# Side-chain changes in a minibinder against ribosomal protein bS18 alanine acetyltransferase

The target was [ribosomal protein bS18]-alanine N-acetyltransferase from Gammaproteobacteria.

Target sequence: MSKTITIQPLLASHISQLDELYPPAQSPTLDFLSRVLNKPTGRSWCIVESEQVIGVAWFSVVGTEAEIIDIRVSANHRRRGYGHRLLHDSVSVLSSHGIQTVFLEVRCTNTAAISLYEKLGFAAIARREDYYEASAGLEDALVMRRQS

Starting binder: MEVSLVDAEEVKYEFRRILFSSAWEKVVSSASEEDRKKLLGAAKFFLKIGTVDAVKRNYEYFKEIIELYKKLLKELQ

Structure prediction before any mutation:
């Protein structure tokens, strides 16, 4: 009852809270994501608990197509449906603005995220191998797409 | 010439976007045989080993392909 959960556009005032979500030297970097958001094509939403950013989704939009660059929820708030809420609401806003296609990339071993994306209407369209770090495909990624 | 992680990230995500865009097939099918081979070769490479680190090691290659794609797309419009 005392905690308020909201989903809202990411603001410049939120950026200082993202360092714990985005360790340095790990891709995608916060520097890269900030560059994405600063372009006219950048879109980002966050989920906020009592004024604390606990998750963020980053998109790039060109024409009627969007890609999810990254979506992340703080470790302390995972498995509470916040990733689903953030993605569902963000994609709904994009769809209301005429976006017809959304795609993303997810590691093949992230079965929980894959299941979540499938429930939201995403389907695998390609697989990308991590040949230089190959250990039986553990670092492989699926490219998934949702069409409206 | 040293390529930063952020620069490699931009190239990776830009190539991914064009590869899965609705325009990709039309650009590839309209290209000369030589240019089509370059585009399809890059797609196969990216789908096989398109991590940020792989893009960083092959930065100029992916940059050249992205520029080729943009040129060909502009010619179709």
């Amino acid at each position: 009852m005392s905690k308020t959960i909201t989903i809202q556009p990411l603001l410049a005032s939120h950026i200082s809270q993202l360092d714990e979500l985005y360790p340095p030297a790990q891709s995608p970097t916060l520097d890269f994501l900030s560059r994405v958001l600063n372009k006219p094509t950048g879109r980002s939403w966050c989920i906020v608990e009592s004024e604390q950013v606990i998750g963020v989704a980053w998109f790039s939009v060109v024409g009627t197509e969007a890609e999810i660059i990254d979506i992340r929820v703080s470790a302390n708030h995972r498995r509470r449906g916040y990733g689903h809420r953030l993605l569902h609401d963000s994609v709904s806003v994009l769809s209301s603005h005429g976006i017809q296609t959304v795609f993303l990339e997810v590691r093949c071993t992230n079965t929980a995220a894959i299941s979540l994306y499938e429930k939201l209407g995403f389907a695998a369209i390609a697989r990308r191998e991590d040949y230089y770090e190959a250990s039986a495909g553990l670092e492989d990624a699926l490219v998934m797409r949702r069409q409206s | 010439m040293e390529v930063s992680l952020v620069d490699a990230e931009e190239v990776k995500y830009e190539f991914r976007r064009i590869l899965f865009s609705s325009a990709w097939e039309k650009v590839v099918s309209s290209a000369s045989e030589e240019d089509r081979k370059k585009l399809l070769g890059a797609a196969k490479f990216f789908l096989k080993i398109g991590t940020v680190d792989a893009v960083k090691r092959n930065y100029e290659y992916f940059k050249e392909i992205i520029e080729l794609y943009k040129k060909l797309l502009k010619e179709l419009q």

All structures, and every verdict on whether a change helped, hurt or preserved binding, were computed rather than measured.

## 1. L5H, F46H and G50Y

Binder Leu5 lay against target Ala25 and Thr29, while Phe46 and the backbone of Gly50 met target Arg128. Predicted affinity was far lower, so the starting design remained the incumbent. The variant could not be placed reliably on the target, leaving the responsible change unknown.

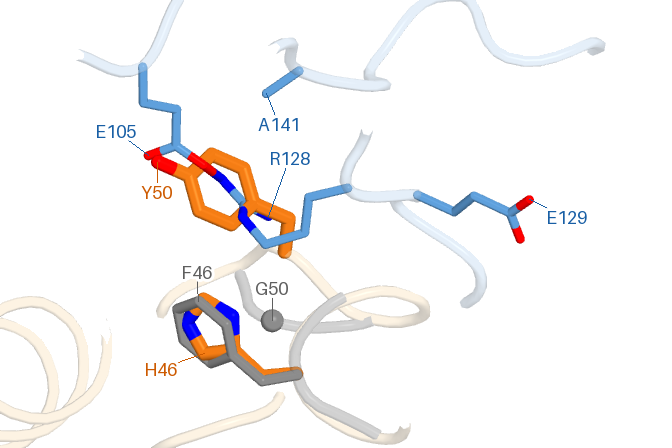
G50Y and F46H laid onto the earlier pose near target Arg128 and Glu129, with old side chains gray, new ones orange and target residues blue. Here and below, any dashes link polar atoms that lie close in one sampled model; the text follows the consensus of the predictions, so the two can differ.

## 2. R17F

Arg17, in the binder's first helix, touched only target Val62. Predicted affinity increased greatly, and this variant became the incumbent. Phe17 spread across target Ser60, Val62, Glu65, Ala66 and Glu67. A flat, nonpolar ring probably covered this strand surface better than a flexible, charged chain. The gain came even though binder Lys12 lost its salt bridge to target Glu105.

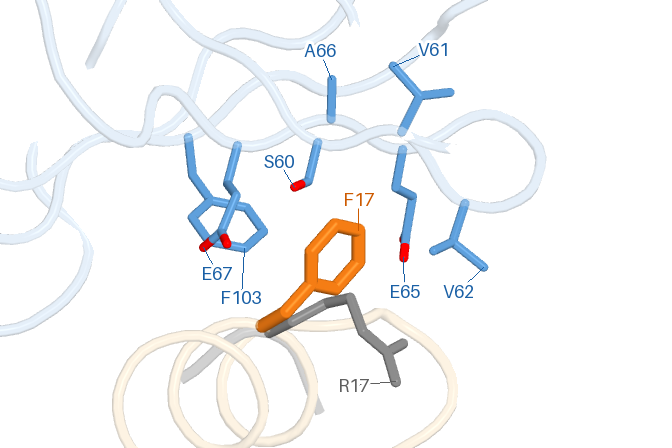
R17F beside target Ser60, Val62 and Glu65 through Glu67.

## 3. F17Y

This change added a hydroxyl to the binder ring lying on target Ser60, Val62 and Glu65 through Glu67. The calculation strongly disfavored it, and Phe17 stayed. Tyr17 hydrogen-bonded to the backbone of target Val62 but lost Ser60 and Ala66. Accommodating the hydroxyl may have shifted the ring, costing more packing than the new bond repaid.

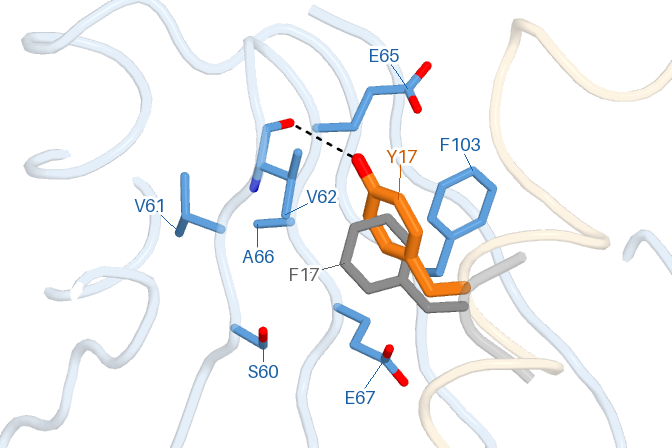
F17Y near target Ser60, Val62 and Ala66.

## 4. E10Y, F20I and F46W

Binder Glu10 touched target Phe32 and salt-bridged to Arg35, Phe20 contacted target Phe103, Ala126 and Val143, and Phe46 rested on target Arg128. The trio was predicted to weaken binding sharply and was dropped. Tyr10 reached target Lys39 but could not form a salt bridge, and binder Asp7 lost its own to Arg35. Ile20 traded target Ala126 for Glu67, while Trp46 only grazed target Tyr131. Lost charge pairing and altered packing were both plausible causes.

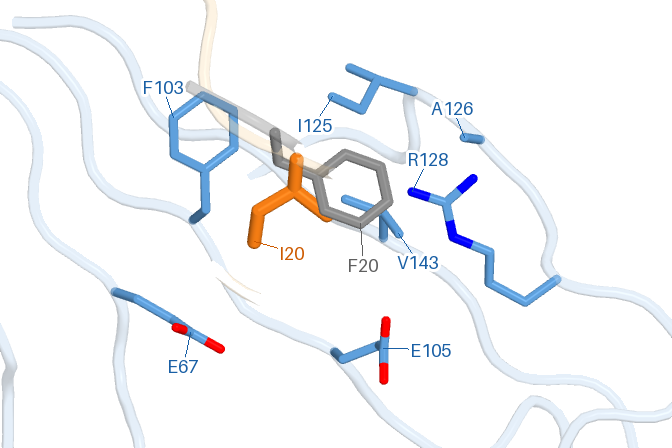
F20I among target Glu67, Phe103, Ala126 and Val143.

## 5. F20Y

Binder Phe20 sat on a nonpolar patch formed by target Phe103, Ala126 and Val143. Predicted affinity was essentially unchanged, and the incumbent stood. Tyr20 kept Phe103 and Val143, left Ala126 and hydrogen-bonded to target Glu105. The polar gain and the packing loss may have cancelled.

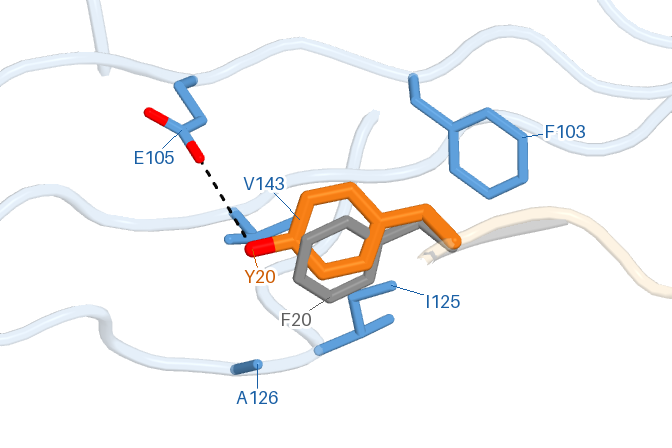
F20Y beside target Phe103, Glu105 and Val143.

## 6. D7N, R16H and F20R

Binder Asp7 paired with target Arg35. Arg16 bridged target Glu67 and Glu105 and bonded to the Ile68 backbone, while Phe20 covered the target's Phe103 patch. The combination was expected to hurt badly and was discarded. No dependable pose emerged. Removing two paired charges and putting a new one on a nonpolar patch could each have contributed.

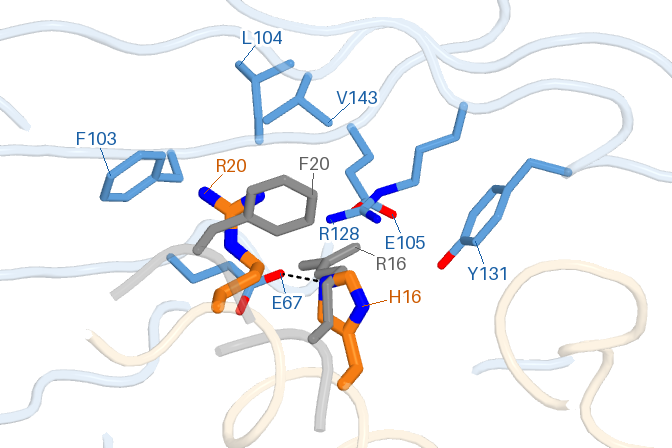
F20R and R16H near target Glu67, Phe103 and Glu105.

## 7. R16K, F17I and I49S

Binder Arg16 paired with target Glu67 and Glu105, Phe17 covered the surface around target Val62, and Ile49 touched target Tyr131. Predicted affinity fell steeply, so none of the changes was kept. The binding geometry was left unresolved. Lysine preserves charge but lacks arginine's broad hydrogen-bonding group, and isoleucine lacks a flat ring, though neither was tested alone.

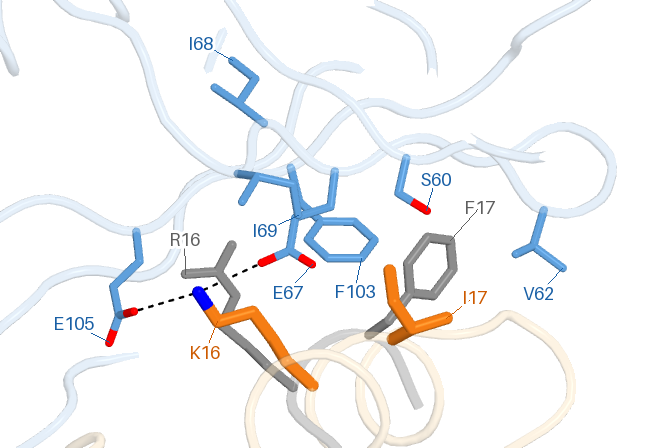
F17I and R16K near target Val62, Glu67 and Glu105.

## 8. D7R, E10D and I49G

Binder Asp7 and Glu10 both formed salt bridges to target Arg35, and Ile49 met target Tyr131. The calculation heavily disfavored this variant, leaving the incumbent in place. Arg7 found no lasting partner, Asp10 retained the Arg35 bridge, and Gly49 made a backbone bond to target Glu129. Reversing a charge beside Arg35 was a likely cost, as was removing a side chain from the third helix.

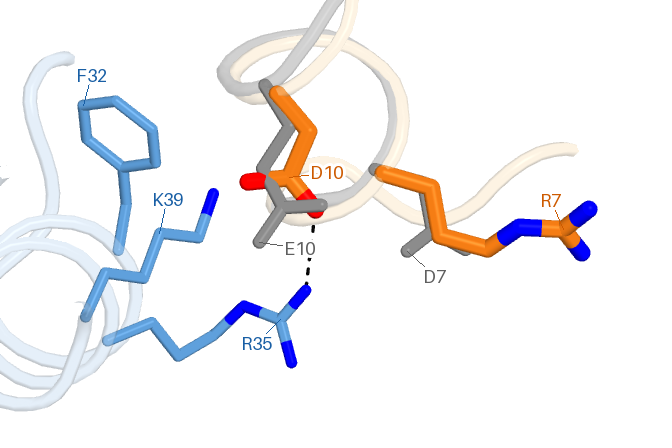
E10D and D7R beside target Phe32, Arg35 and Lys39.

## 9. S22L

Ser22, in a binder loop, hydrogen-bonded to target Glu65 through both backbone and side chain. Predicted affinity held about level, and serine was retained. Leu22 kept the backbone bond and leaned against Glu65, suggesting that packing could substitute for the hydroxyl.

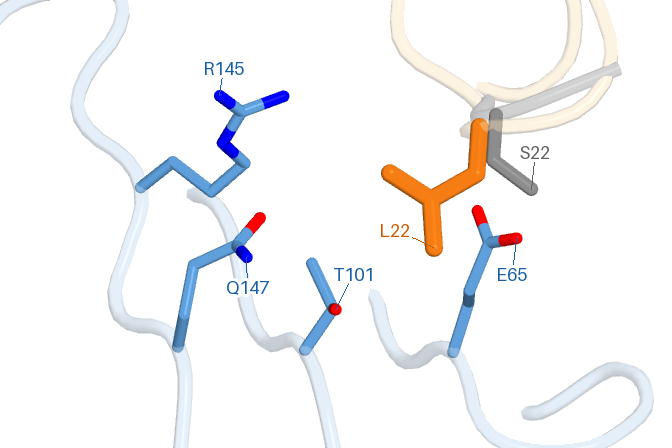
S22L next to target Glu65.

## 10. V6D and F46W

Binder Val6 contacted target Phe32 and Arg35, and Phe46 lay on target Arg128. Predicted affinity decreased, and the pair was set aside. Trp46 still touched Arg128. Asp6 hydrogen-bonded to target Thr29 but sat near the like-charged Asp31, and binder Leu5 and Glu9 lost contacts with Thr29. Repulsion and this rearrangement may have outweighed a new salt bridge from binder Glu10 to target Lys39.

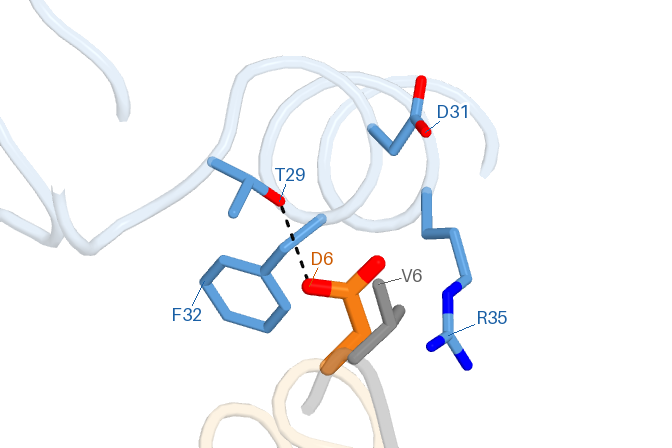
V6D among target Thr29, Asp31, Phe32 and Arg35.

## 11. I49Y

Ile49, in the binder's third helix, rested against target Tyr131. The change was predicted to be roughly neutral and was not adopted. Tyr49 made no persistent contact, which suggested that this side chain contributed little.

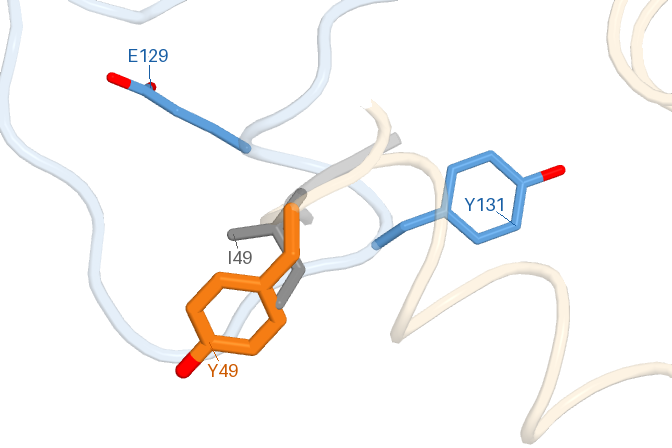
I49Y near target Glu129 and Tyr131.

## 12. E9L, E10G and F46Y

Binder Glu9 hydrogen-bonded to target Ser27 and Thr29, Glu10 paired with target Arg35, and Phe46 touched target Arg128. Predicted affinity was much lower, and the incumbent remained. The model gave no trustworthy complex. Losing two neighboring polar anchors, with glycine also potentially loosening the helix, offered a plausible explanation.

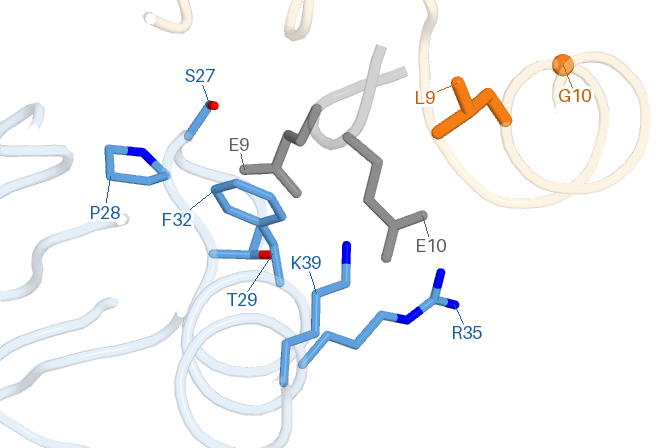
E9L and E10G laid onto the earlier pose near target Ser27, Thr29 and Arg35.

## 13. E9A and L47I

Binder Glu9 bonded to target Ser27 and to both the side chain and backbone of Thr29. Leu47 lay on target Arg128 and shared a backbone bond with Glu129. Together the changes were expected to hurt severely, and neither was carried forward. Again the placement was uncertain. Alanine could not supply Glu9's bonds, although isoleucine's branching might also have disturbed the third helix.

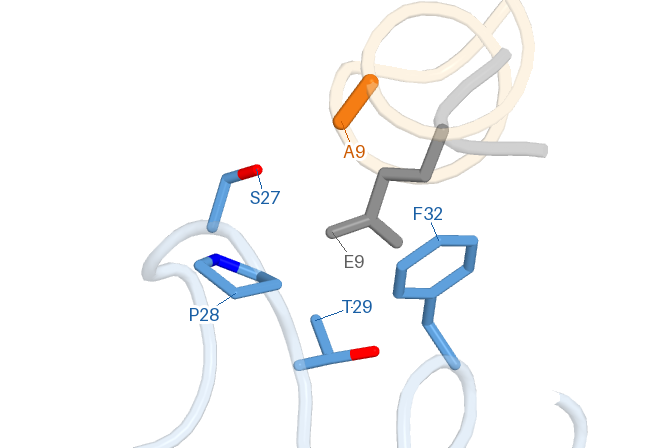
E9A beside target Ser27, Pro28, Thr29 and Phe32.

## 14. F17G

Binder Phe17 spanned the target strands at Ser60, Val62 and Glu65 through Glu67. Glycine was predicted to weaken binding greatly, so the ring stayed. Gly17 merely brushed target Glu67, supporting the inference that the ring's coverage was a major part of the interface.

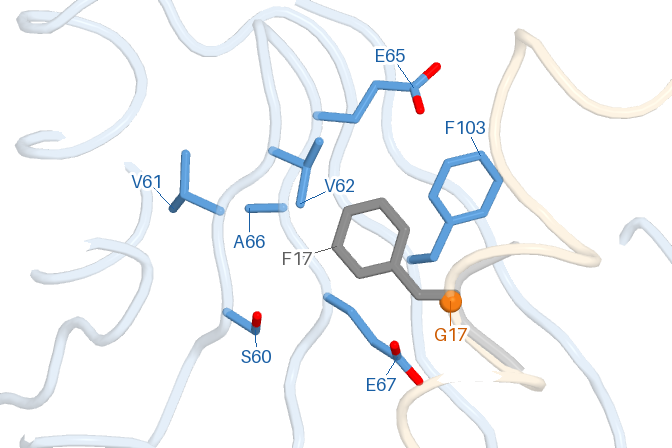
F17G near target Ser60, Val62 and Glu67.

## 15. K12F and F20Y

Binder Lys12 sat close to the like-charged target Arg128, and Phe20 contacted target Phe103, Ala126 and Val143. The calculation favored the pair, which became the new incumbent. Phe12 had no stable target contact, while Tyr20 packed against Phe103, Val143 and Glu105 and hydrogen-bonded to the last. Because F20Y alone had been neutral, the gain probably came from relieving repulsion at position 12, possibly in concert with the tyrosine.

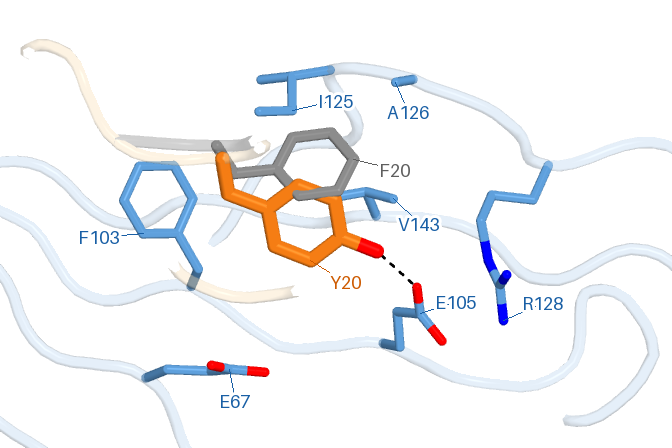
F20Y with target Phe103, Glu105 and Val143.

## 16. E9R, F17M and S21H

Binder Glu9 bonded to target Ser27 and Thr29, Phe17 covered target Ser60 through Val62 and Glu65 through Glu67, and Ser21 skimmed Glu65. Predicted affinity dropped sharply, and the variant was abandoned. With no convincing pose, blame could not be assigned, though both a hydrogen-bond acceptor and the well-fitted ring had been removed.

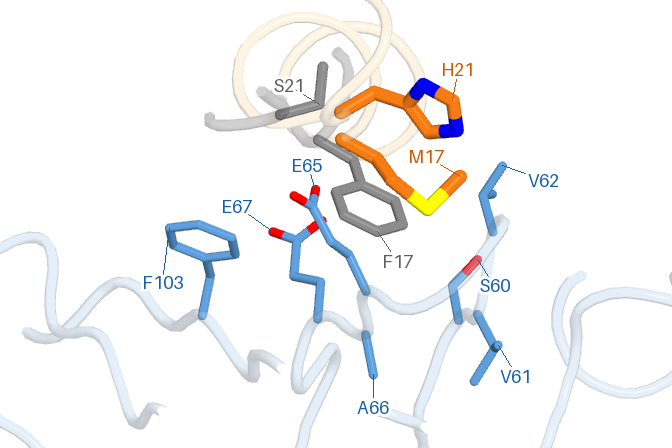
F17M and S21H near target Val62, Glu65 and Glu67.

## 17. L5S, F17R and Y20F

Binder Leu5 touched target Thr29, Phe17 lay across the strands around target Val62, and Tyr20 bonded to target Glu105. These changes were strongly disfavored by the calculation, and the incumbent held. Ser5 lost steady contact, Arg17 reached only Val62, and Phe20 exchanged Glu105 for target Ala126. Given variant 2, the return to arginine was probably the main cost.

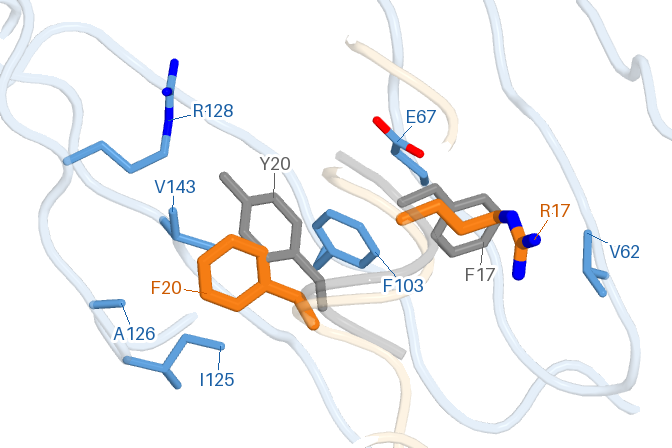
F17R and Y20F near target Val62, Phe103 and Ala126.

## 18. Y20F, S22Y and V52F

Binder Tyr20 bonded to target Glu105, Ser22 bonded to target Glu65, and Val52 had only glancing contact with target Ser27. Predicted affinity was lower, so the changes were not kept. Phe20 lost the Glu105 bond, Tyr22 kept the backbone bond to Glu65 and added one to target Gln147, and Phe52 remained peripheral. Binder Asp53 also came near the like-charged target Glu133. That repulsion or the lost bonds may have mattered, but no cause was isolated.

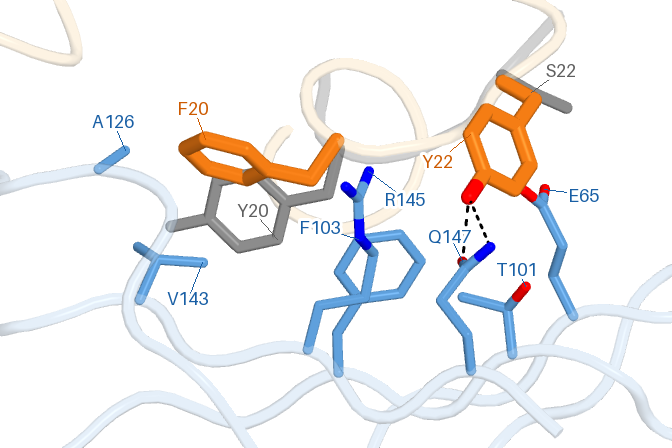
Y20F and S22Y near target Glu65, Phe103 and Gln147.

## 19. L5Q, V6A and I49Y

Binder Leu5 touched target Thr29, Val6 contacted target Asp31, Phe32 and Arg35, and Ile49 by then had no consistent partner. The combination was predicted to strengthen binding and became the incumbent. Gln5 stayed on Thr29, Ala6 kept Asp31 and Phe32, and Tyr49 met target Tyr131. Binder Glu9 also regained contact with target Pro28. The smaller alanine may have let the helix settle, but the contacts did not single out a cause, and I49Y alone had earlier been neutral.

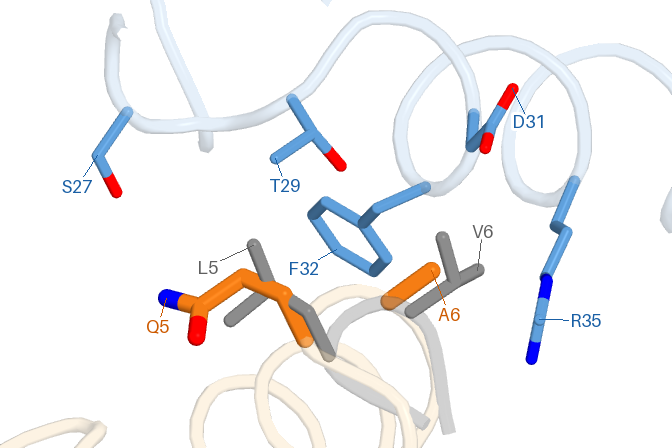
V6A and L5Q beside target Thr29, Asp31 and Phe32.

## The final design

Variant 19 was the best overall, with a confidently modelled interface and far higher predicted affinity than the start. It carried L5Q, V6A, K12F, R17F, F20Y and I49Y.

Final binder: MEVSQADAEEVFYEFRFILYSSAWEKVVSSASEEDRKKLLGAAKFFLKYGTVDAVKRNYEYFKEIIELYKKLLKELQ

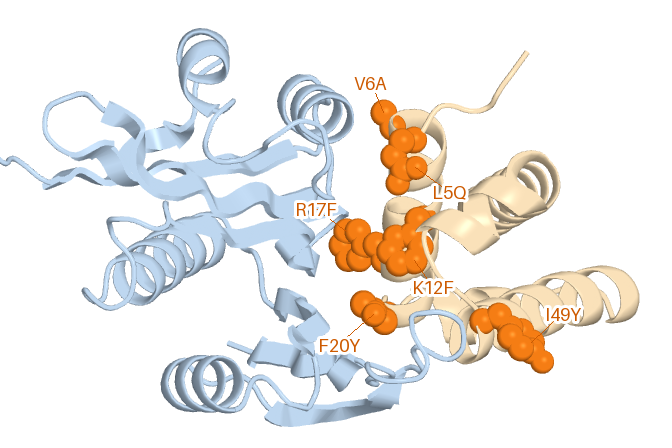
The final complex, with the target pale blue, the binder pale orange and side chains that differ from the start shown as orange spheres.

## What the predictions favored for this target

The clearest preference was for phenylalanine at binder position 17, lying across the target strands around Val62 and Ala66. Arginine, glycine and even tyrosine were far poorer in the calculation. Position 20 accepted either phenylalanine or tyrosine against target Phe103 and Val143, with tyrosine also reaching Glu105.

The favored designs kept a set of polar anchors: binder Glu9 at target Ser27 and Thr29, Asp7 and Glu10 at target Arg35, and Arg16 between target Glu67 and Glu105. Every variant altering them had much lower predicted affinity, though always with other changes present. Binder Tyr13, on target Phe32 and Ile69, was never varied. Phe46, Leu47 and Gly50 held the target's Arg128 and Glu129, partly through backbone bonds, while positions 22 and 49 tolerated some substitution.

The predictions leaned toward a small, uncharged residue at binder position 6 and an uncharged one at 12. They argued against placing an acid beside target Asp31 or a base beside target Arg35 or Arg128, and against trading the close fit of Phe17 for an extra hydrogen bond.